A nanobody against a RES family NAD+ phosphorylase

A tryptophan sits in one helix of the target, a RES family NAD+ phosphorylase, directly after a glutamate and two places before an arginine. Around it, valine and leucine lie among charged side chains, so the site mixes oily and polar surfaces. The binder is a nanobody of 126 residues.

The target sequence: MRLWRLTRAPFAAAAFDGTGAARGGARWNSRGVHVAYGSSSRALAILEVLVHVTRENAPGDYVFIEAEVPDDAIDRLDAAQLPAGWRTEPPPPSLRAVGDEWVRTNRSLALRVPSAVVPEECNVLVNPRHARFAELRIQGSPQPMILDPRLLERIG

The starting nanobody: QVQLQESGGGLVMTGGSLRLSCAVSGRTFILGTVAWFRQAPGKEREFVSGMNVIEETTYSADSVKDRFTISRDKTKNTVYLQMNSLKPEDTAVYYCAAKLLKDDDDEYDEKTYNYWGQGTQVTVSS

Co-folded model of the target and the binder:
């Protein structure tokens, strides 16, 4: 399965180490738990960043990192298995508990989860401390992504 | 998907103690609740004690709440039922059961539980 992570250029070499998400926690992990977040498409990766940036704070140095994970290294979590309100902001604590348990039990290299932004599409969580992490393959070099300024004008 | 395996059952004297274990394996990240039920001969299966594994809160049937304690050891992937001050009325087959995260049903109703162990016999003698 291919996945895309949008990150800033200085962090490209360590894009999948999960340090950013561990620093403050995120939708699917508590603080201190290392998870790297990828998306199933470039367009979704852009949308996932857009919901967290403004015109004033948007970095100008985004890059795409394309990776591939073996299909047999991916477990699934479908929206039907989630409680009502799983898409809210802030996320319900149960989502962090799900991701934390998945990491703790070392269940799989990757976990395919529904996107809170586009629920019919998926994000791909990667556990950088999983025994199969070396099977994650970076494809090519980081590719610059210039965020179209029109995407930021109406958000504020 | 999720497998539950009970152990620790046996024969114990009235007033004694016993600890049951439930090994929980598989896709445990989809679970919201792990609980113990029991069935005495000729009776319906009844709720004993449960744990919301997300919030780590516990609850027990009134008949056992002062004597039985449910706990979890994450490093061993095991849920325990510590049974103290055992009575002949506690004699039953004890079952470990697990409930999906998404379900917001009555935790006392066995029909809301998706995964079941095979059961372990507890016998309390006079």
């Amino acid at each position: 399965m291919r996945l895309w992570r949008l990150t800033r250029a200085p962090f490209a070499a360590a894009a999948f180490d999960g340090t950013g998400a561990a620093r403050g926690g995120a939708r699917w992990n508590s603080r201190g738990v290392h998870v790297a977040y990828g998306s199933s498409s470039r367009a979704l990766a852009i949308l996932e960043v857009l919901v967290h940036v403004t015109r004033e704070n948007a970095p100008g140095d985004y890059v795409f990192i394309e990776a591939e994970v073996p299909d047999d290294a991916i477990d699934r979590l479908d929206a039907a298995q989630l409680p009502a309100g799983w898409r809210t902001e802030p996320p319900p604590p149960s989502l962090r508990a799900v991701g934390d348990e998945w990491v703790r039990t070392n269940r799989s290299l990757a976990l395919r989860v529904p996107s809170a932004v586009v629920p019919e599409e998926c994000n791909v969580l990667v556990n950088p401390r999983h025994a199969r992490f070396a099977e994650l393959r970076i494809q090519g070099s980081p590719q610059p992504m210039i965020l179209d300024p029109r995407l930021l004008e109406r958000i504020g | 998907q999720v497998q539950l395996q009970e152990s620790g059952g046996g024969l114990v004297m009235t007033g004694g103690s016993l600890r049951l274990s439930c090994a929980v394996s598989g896709r445990t990240f989809i679970l919201g609740t792990v609980a113990w039920f029991r069935q005495a001969p000729g009776k319906e299966r009844e709720f004993v004690s449960g744990m919301n594994v997300i919030e780590e809160t516990t609850y027990s049937a009134d008949s056992v709440k002062d004597r039985f304690t449910i706990s979890r050891d994450k490093t061993k992937n095991t849920v325990y039922l510590q049974m103290n001050s055992l009575k002949p009325e506690d004699t039953a087959v004890y079952y470990c059961a697990a409930k999906l995260l998404k379900d917001d049903d009555d935790e006392y109703d066995e029909k809301t539980y998706n995964y079941w162990g095979q059961g372990t016999q507890v016998t309390v003698s006079s």

Numbering runs sequentially along each chain, not by an antibody scheme. Every structure and binding effect described here is computed, and none is measured.

At the start, the binder's CDR1 loop presents Arg27 to target Asp75, Thr28 to target Glu101, and Phe29 to the patch around target Trp102. From CDR2, Ile54 rests on target Ser94 and Ala97. From CDR3, Leu101 meets target Pro83, and Lys102 meets target Gln81 and Leu82. Framework residues reach target Glu101 and Arg104. Each mutant is made from, and compared with, the best design so far, called the template. Substitutions are always in the binder.

The first mutant, with serine in place of Gly32 in CDR1 and asparagine in place of Asp103 in CDR3, is predicted to bind far less tightly than the template. Neither original residue has a steady contact with the target, yet the mutant cannot be placed reliably. The contacts do not explain the loss.

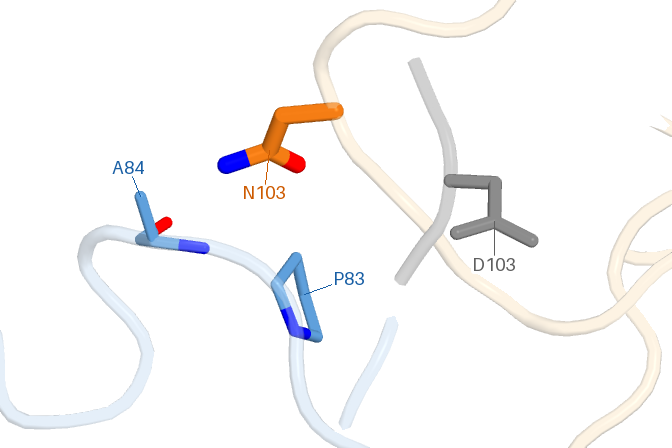
Asparagine in place of Asp103 near target Pro83 and Ala84, laid onto the template's pose, with the old side chain gray, the new one orange and target residues blue. These views use one predicted model apiece and draw its polar contacts as dashes; some don't hold up in repeat predictions, and the text doesn't count them.

Serine in place of Gly32, now with leucine in place of Val53 in CDR2, improves predicted binding. Neither position holds the target before or after. Elsewhere, binder Ile54 gains contact with target Pro93, while binder Leu101 leaves target Pro83. The loops may settle a little differently, though neither substitution can be credited alone. Both enter the template.

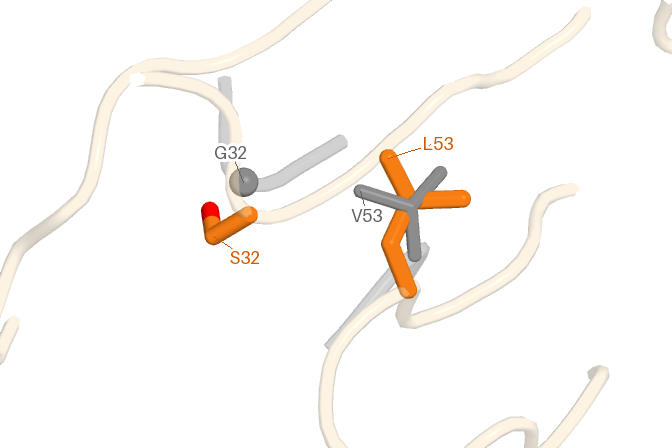
Serine in place of Gly32 and leucine in place of Val53, with no target residue close enough to draw.

With alanine in place of Thr28 and tyrosine in place of Phe29, the predicted advantage goes to the template by a wide margin. Thr28 lies against target Glu101 and hydrogen-bonds to it, and alanine does neither. Phe29 fits among target Asp75, Val98, Glu101, Trp102, Arg107 and Leu111. Tyrosine keeps most of these neighbors and hydrogen-bonds to Asp75, but loses Val98. The new bond apparently fails to repay what the pair gives up.

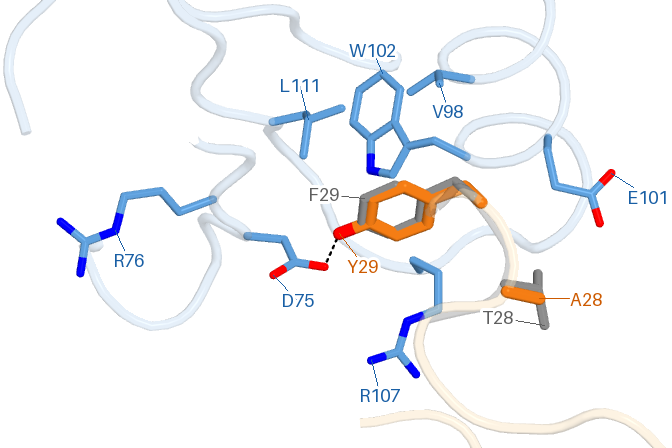
Alanine in place of Thr28 and tyrosine in place of Phe29, with target Asp75, Val98, Glu101 and Trp102.

Leucine in place of Ile30, in CDR1, brings a predicted gain in affinity. Isoleucine only grazes target Leu77 and Gln81, whereas leucine settles against Gln81, although binder Leu101 loses a contact with target Val98. The two side chains are isomers, so moving the branch one carbon outward probably improves the fit. Leu30 joins the template.

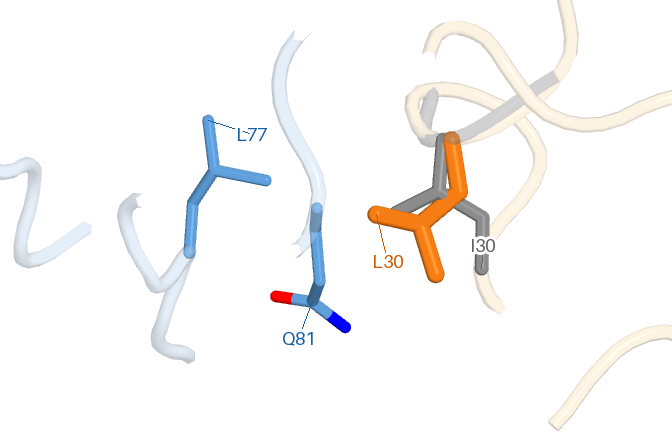
Leucine in place of Ile30, beside target Leu77 and Gln81.

Next come tyrosine in place of Thr28 and arginine in place of Ile54, and the result is expected to be a much looser binder. No dependable model of the complex emerges. In the template, Thr28 bonds to target Glu101 and Ile54 covers target Pro93, Ser94 and Ala97. Both replacements are larger, and arginine brings charge to an uncharged patch, so either could be responsible.

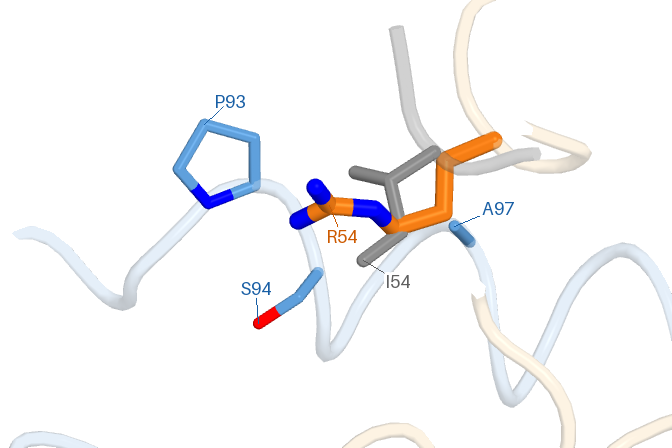
Arginine in place of Ile54, with target Pro93, Ser94 and Ala97.

Engineered into the template, asparagine in place of Arg27 and histidine in place of Thr28 greatly loosen predicted binding. Arg27 forms a salt bridge with target Asp75 and a hydrogen bond to the backbone of target Arg76, despite the like charge of target Arg107 nearby. Asparagine has neither its reach nor its charge, and histidine reshapes the partner of target Glu101. The mutant's placement is uncertain, so these explanations are inferences.

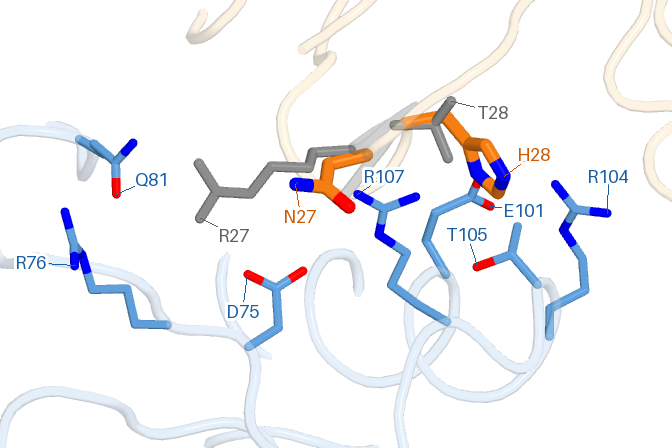
Asparagine in place of Arg27 and histidine in place of Thr28, laid onto the template's pose near target Asp75, Arg76 and Glu101.

Taken alone, leucine in place of Phe29 is expected to bind the target far less tightly than the template. Leucine retains target Val98 and Glu101 and picks up Leu77, but loses Asp75, Trp102, Arg107 and Leu111. Binder Gly26 and Arg27 gain contacts with target Arg107, and binder Leu30 with target Leu77, while Thr28 lies less snugly on Glu101. Hydrophobicity alone seems insufficient, and the pocket probably needs the length and flat face of the ring.

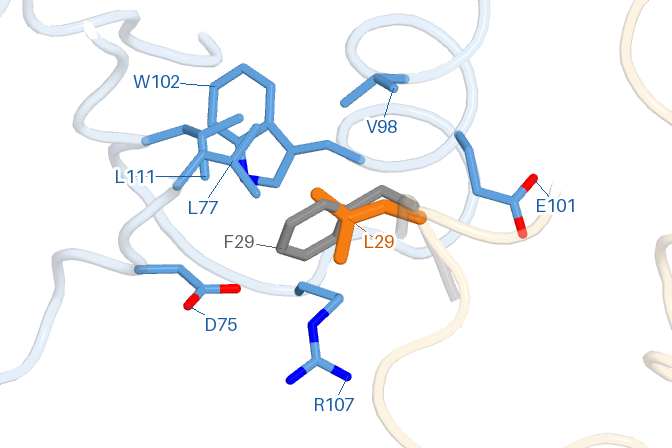
Leucine in place of Phe29, among target Leu77, Val98, Trp102 and Leu111.

Valine in place of Gly26, in CDR1, together with lysine in place of Phe29 severely impairs predicted binding, and leaves the binder's position unresolved. Gly26 only brushes target Arg107, and valine adds a branched side chain there. Lysine would put a positive charge into the phenylalanine's largely oily pocket, also near Arg107. Both are plausible liabilities.

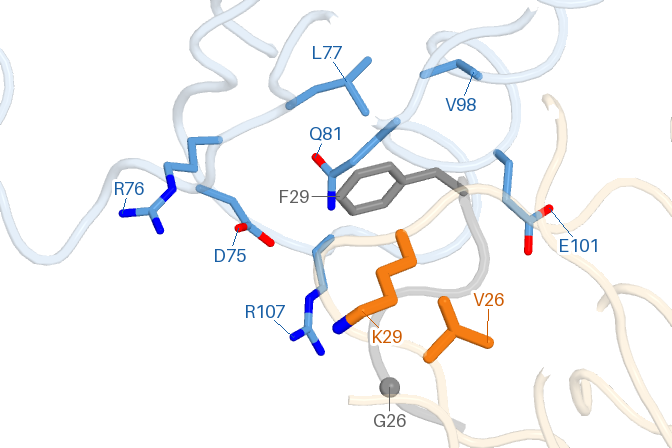
Valine in place of Gly26 and lysine in place of Phe29, laid onto the template's pose near target Asp75, Val98 and Arg107.

Comparing asparagine in place of Thr28 with the template, the predictions strongly favor the template. The hydrogen bond and close fit with target Glu101 give way to glancing contacts with target Glu101 and Thr105, and the whole binder shifts. This mutant isolates position 28. Asparagine can donate hydrogen bonds too, so the geometry of threonine's short, branched side chain probably matters as much as its polarity.

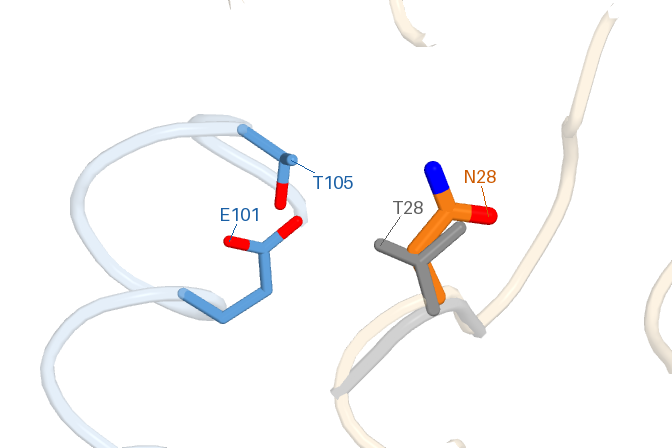
Asparagine in place of Thr28, beside target Glu101 and Thr105.

Asparagine in place of Asp103 and glycine in place of Asp105, both in CDR3, register a predicted affinity gain. Neither position contacts the target steadily, before or after. Removing two negative charges from a very acidic loop might ease repulsion, but the contacts offer no explanation. Both are carried into the template. It now holds Ser32 and Asn103, the pair that fared poorly in the first mutant, so background may matter, or that early prediction may be fragile.

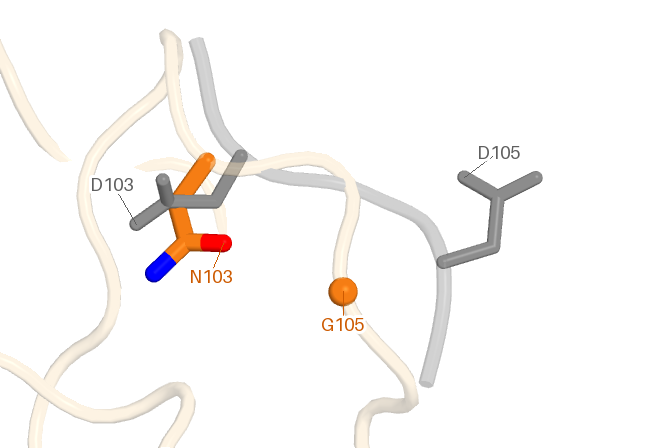
Asparagine in place of Asp103 and glycine in place of Asp105, with no target residue close enough to draw.

The substitution under study is now asparagine in place of Gly26, and it yields a far looser binder in the model. Like glycine, asparagine only skims target Arg107, but binder Phe29 loses its contact with that arginine. Glycine may allow a backbone shape or close approach that seats the rest of CDR1.

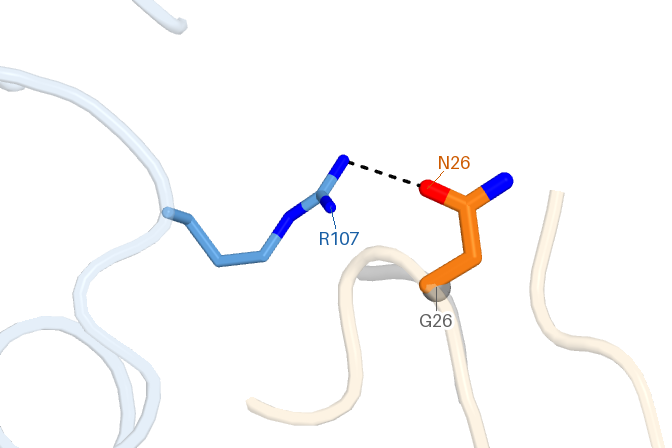
Asparagine in place of Gly26, beside target Arg107.

Built into the template, leucine in place of Lys102 sharply weakens predicted binding. Both side chains lie against target Gln81, so the contacts do not account for the difference. Lysine's positive charge may be useful beside the acidic stretch of its own CDR3 loop.

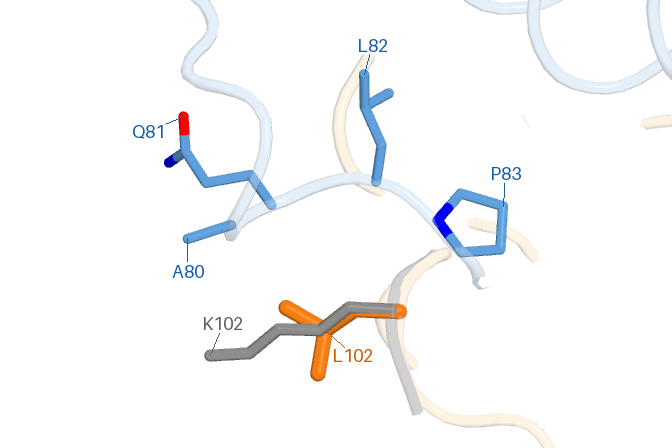
Leucine in place of Lys102, with target Ala80, Gln81, Leu82 and Pro83.

A mutant with tyrosine in place of Gly26 and asparagine in place of Arg27 may well bind far less tightly, by prediction, than the template. It has no trustworthy placement. A bulky ring replaces the glycine near target Arg107, and the charge that pairs with target Asp75 disappears. The shares of the two substitutions cannot be separated.

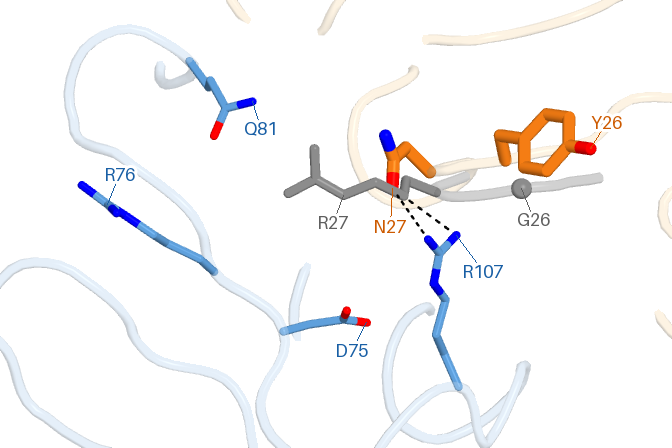
Tyrosine in place of Gly26 and asparagine in place of Arg27, with target Asp75, Arg76 and Arg107.

Phenylalanine in place of Arg27, combined with methionine in place of Phe29, impairs predicted binding. The new ring lies against target Asp75, Leu77 and Arg107, but makes neither of arginine's polar bonds. Methionine keeps the pocket contacts except Asp75. Binder Leu30 gains target Leu77, and Thr28 eases off target Glu101. The loss is milder than with leucine at 29, perhaps because the longer methionine still reaches target Trp102 and Leu111.

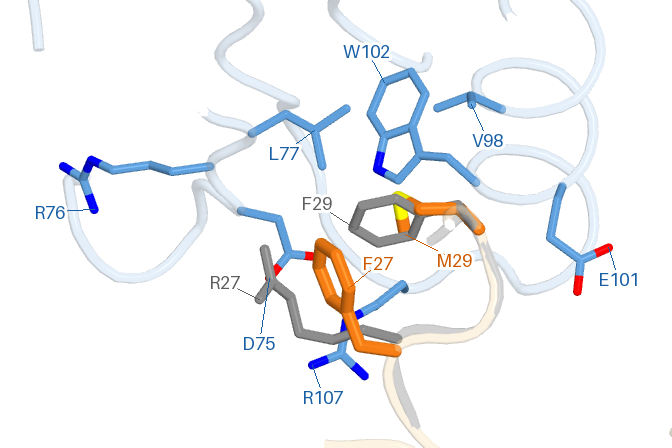
Phenylalanine in place of Arg27 and methionine in place of Phe29, with target Asp75, Leu77, Trp102 and Arg107.

Between tryptophan in place of Leu101 and the template, the computed advantage lies heavily with the template. This CDR3 leucine only lightly touches target Gln81, Pro83, Ser94 and Val98. Tryptophan presses against target Ser94, Ala97 and Val98, but binder Thr28 loses its close fit with target Glu101, and binder Ile54 leaves target Pro93. The large ring seems to gain contact at the expense of the other loops.

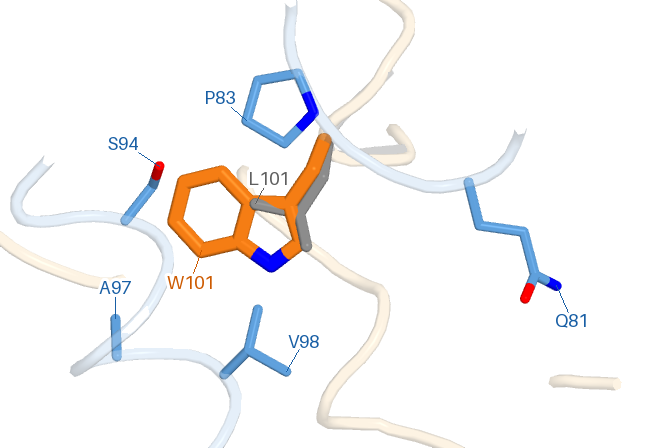
Tryptophan in place of Leu101, with target Ser94, Ala97 and Val98.

Phenylalanine in place of Leu30 and aspartate in place of Leu101 signal a large predicted loss of affinity. The complex cannot be modelled with confidence. The ring may crowd target Gln81, where Leu30 fits, and aspartate would put a charge near the nonpolar target Pro83 and Val98. Either could contribute.

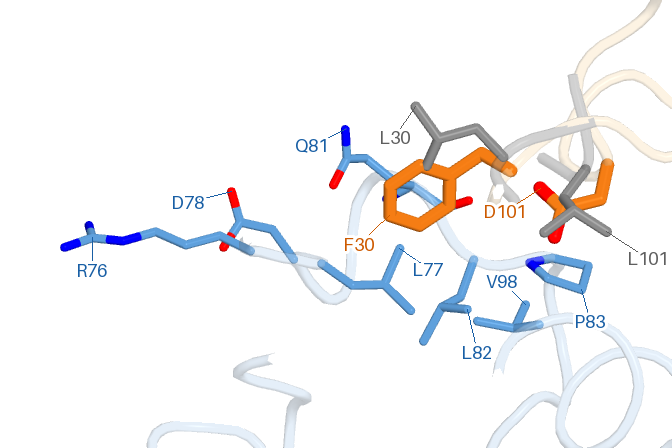
Phenylalanine in place of Leu30 and aspartate in place of Leu101, laid onto the template's pose near target Gln81, Pro83 and Val98.

With tyrosine in place of Phe29 and serine in place of Ile54, the mutant is a looser predicted binder than the template. Tyrosine again hydrogen-bonds to target Asp75, this time keeping Val98 and the rest of the pocket. Serine makes only faint contact with target Pro93, Ser94 and Ala97, which isoleucine covers. That lost surface is a plausible cause, but tyrosine is never tested alone.

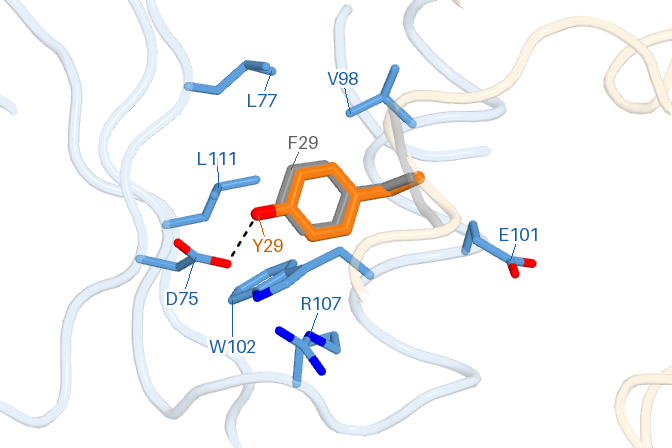
Tyrosine in place of Phe29, among target Asp75, Val98, Trp102 and Leu111.

The best design overall carries Leu30, Ser32, Leu53, Asn103 and Gly105. It is predicted to bind far better than the starting nanobody, with a confidently modelled interface.

Its sequence: QVQLQESGGGLVMTGGSLRLSCAVSGRTFLLSTVAWFRQAPGKEREFVSGMNLIEETTYSADSVKDRFTISRDKTKNTVYLQMNSLKPEDTAVYYCAAKLLKNDGDEYDEKTYNYWGQGTQVTVSS

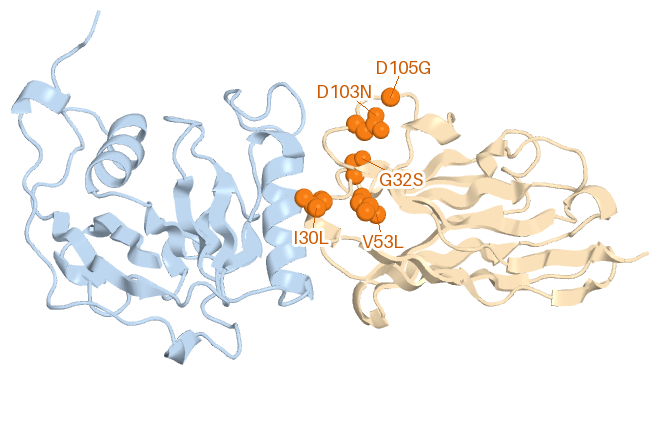
The final complex, with the target pale blue, the binder pale orange and the side chains that differ from the start as orange spheres.

For this target, the predictions favor a binder anchored by CDR1. Phenylalanine at 29 fills the pocket around target Val98, Trp102 and Leu111, threonine at 28 hydrogen-bonds to target Glu101, and glycine suits position 26. Arginine at 27 pairs with target Asp75, although it is never changed alone. Leucine at 30 and lysine at 102 lie against target Gln81, and the hydrophobic isoleucine at 54 covers target Pro93, Ser94 and Ala97. The binder's untested framework residues add a salt bridge from Arg72 to target Glu101 and hydrogen bonds from Asn77 and the Lys74 backbone to target Arg104.

The predictions argue against larger residues at 26, replacing the threonine at 28, losing the ring at 29, a bulky ring at 101 and leucine at 102. Mutants that put charge on the oily patches also fare poorly, though each carries a second substitution. The predicted gains come from a small change of shape at the interface's edge and from loop positions that make no steady contact with the target.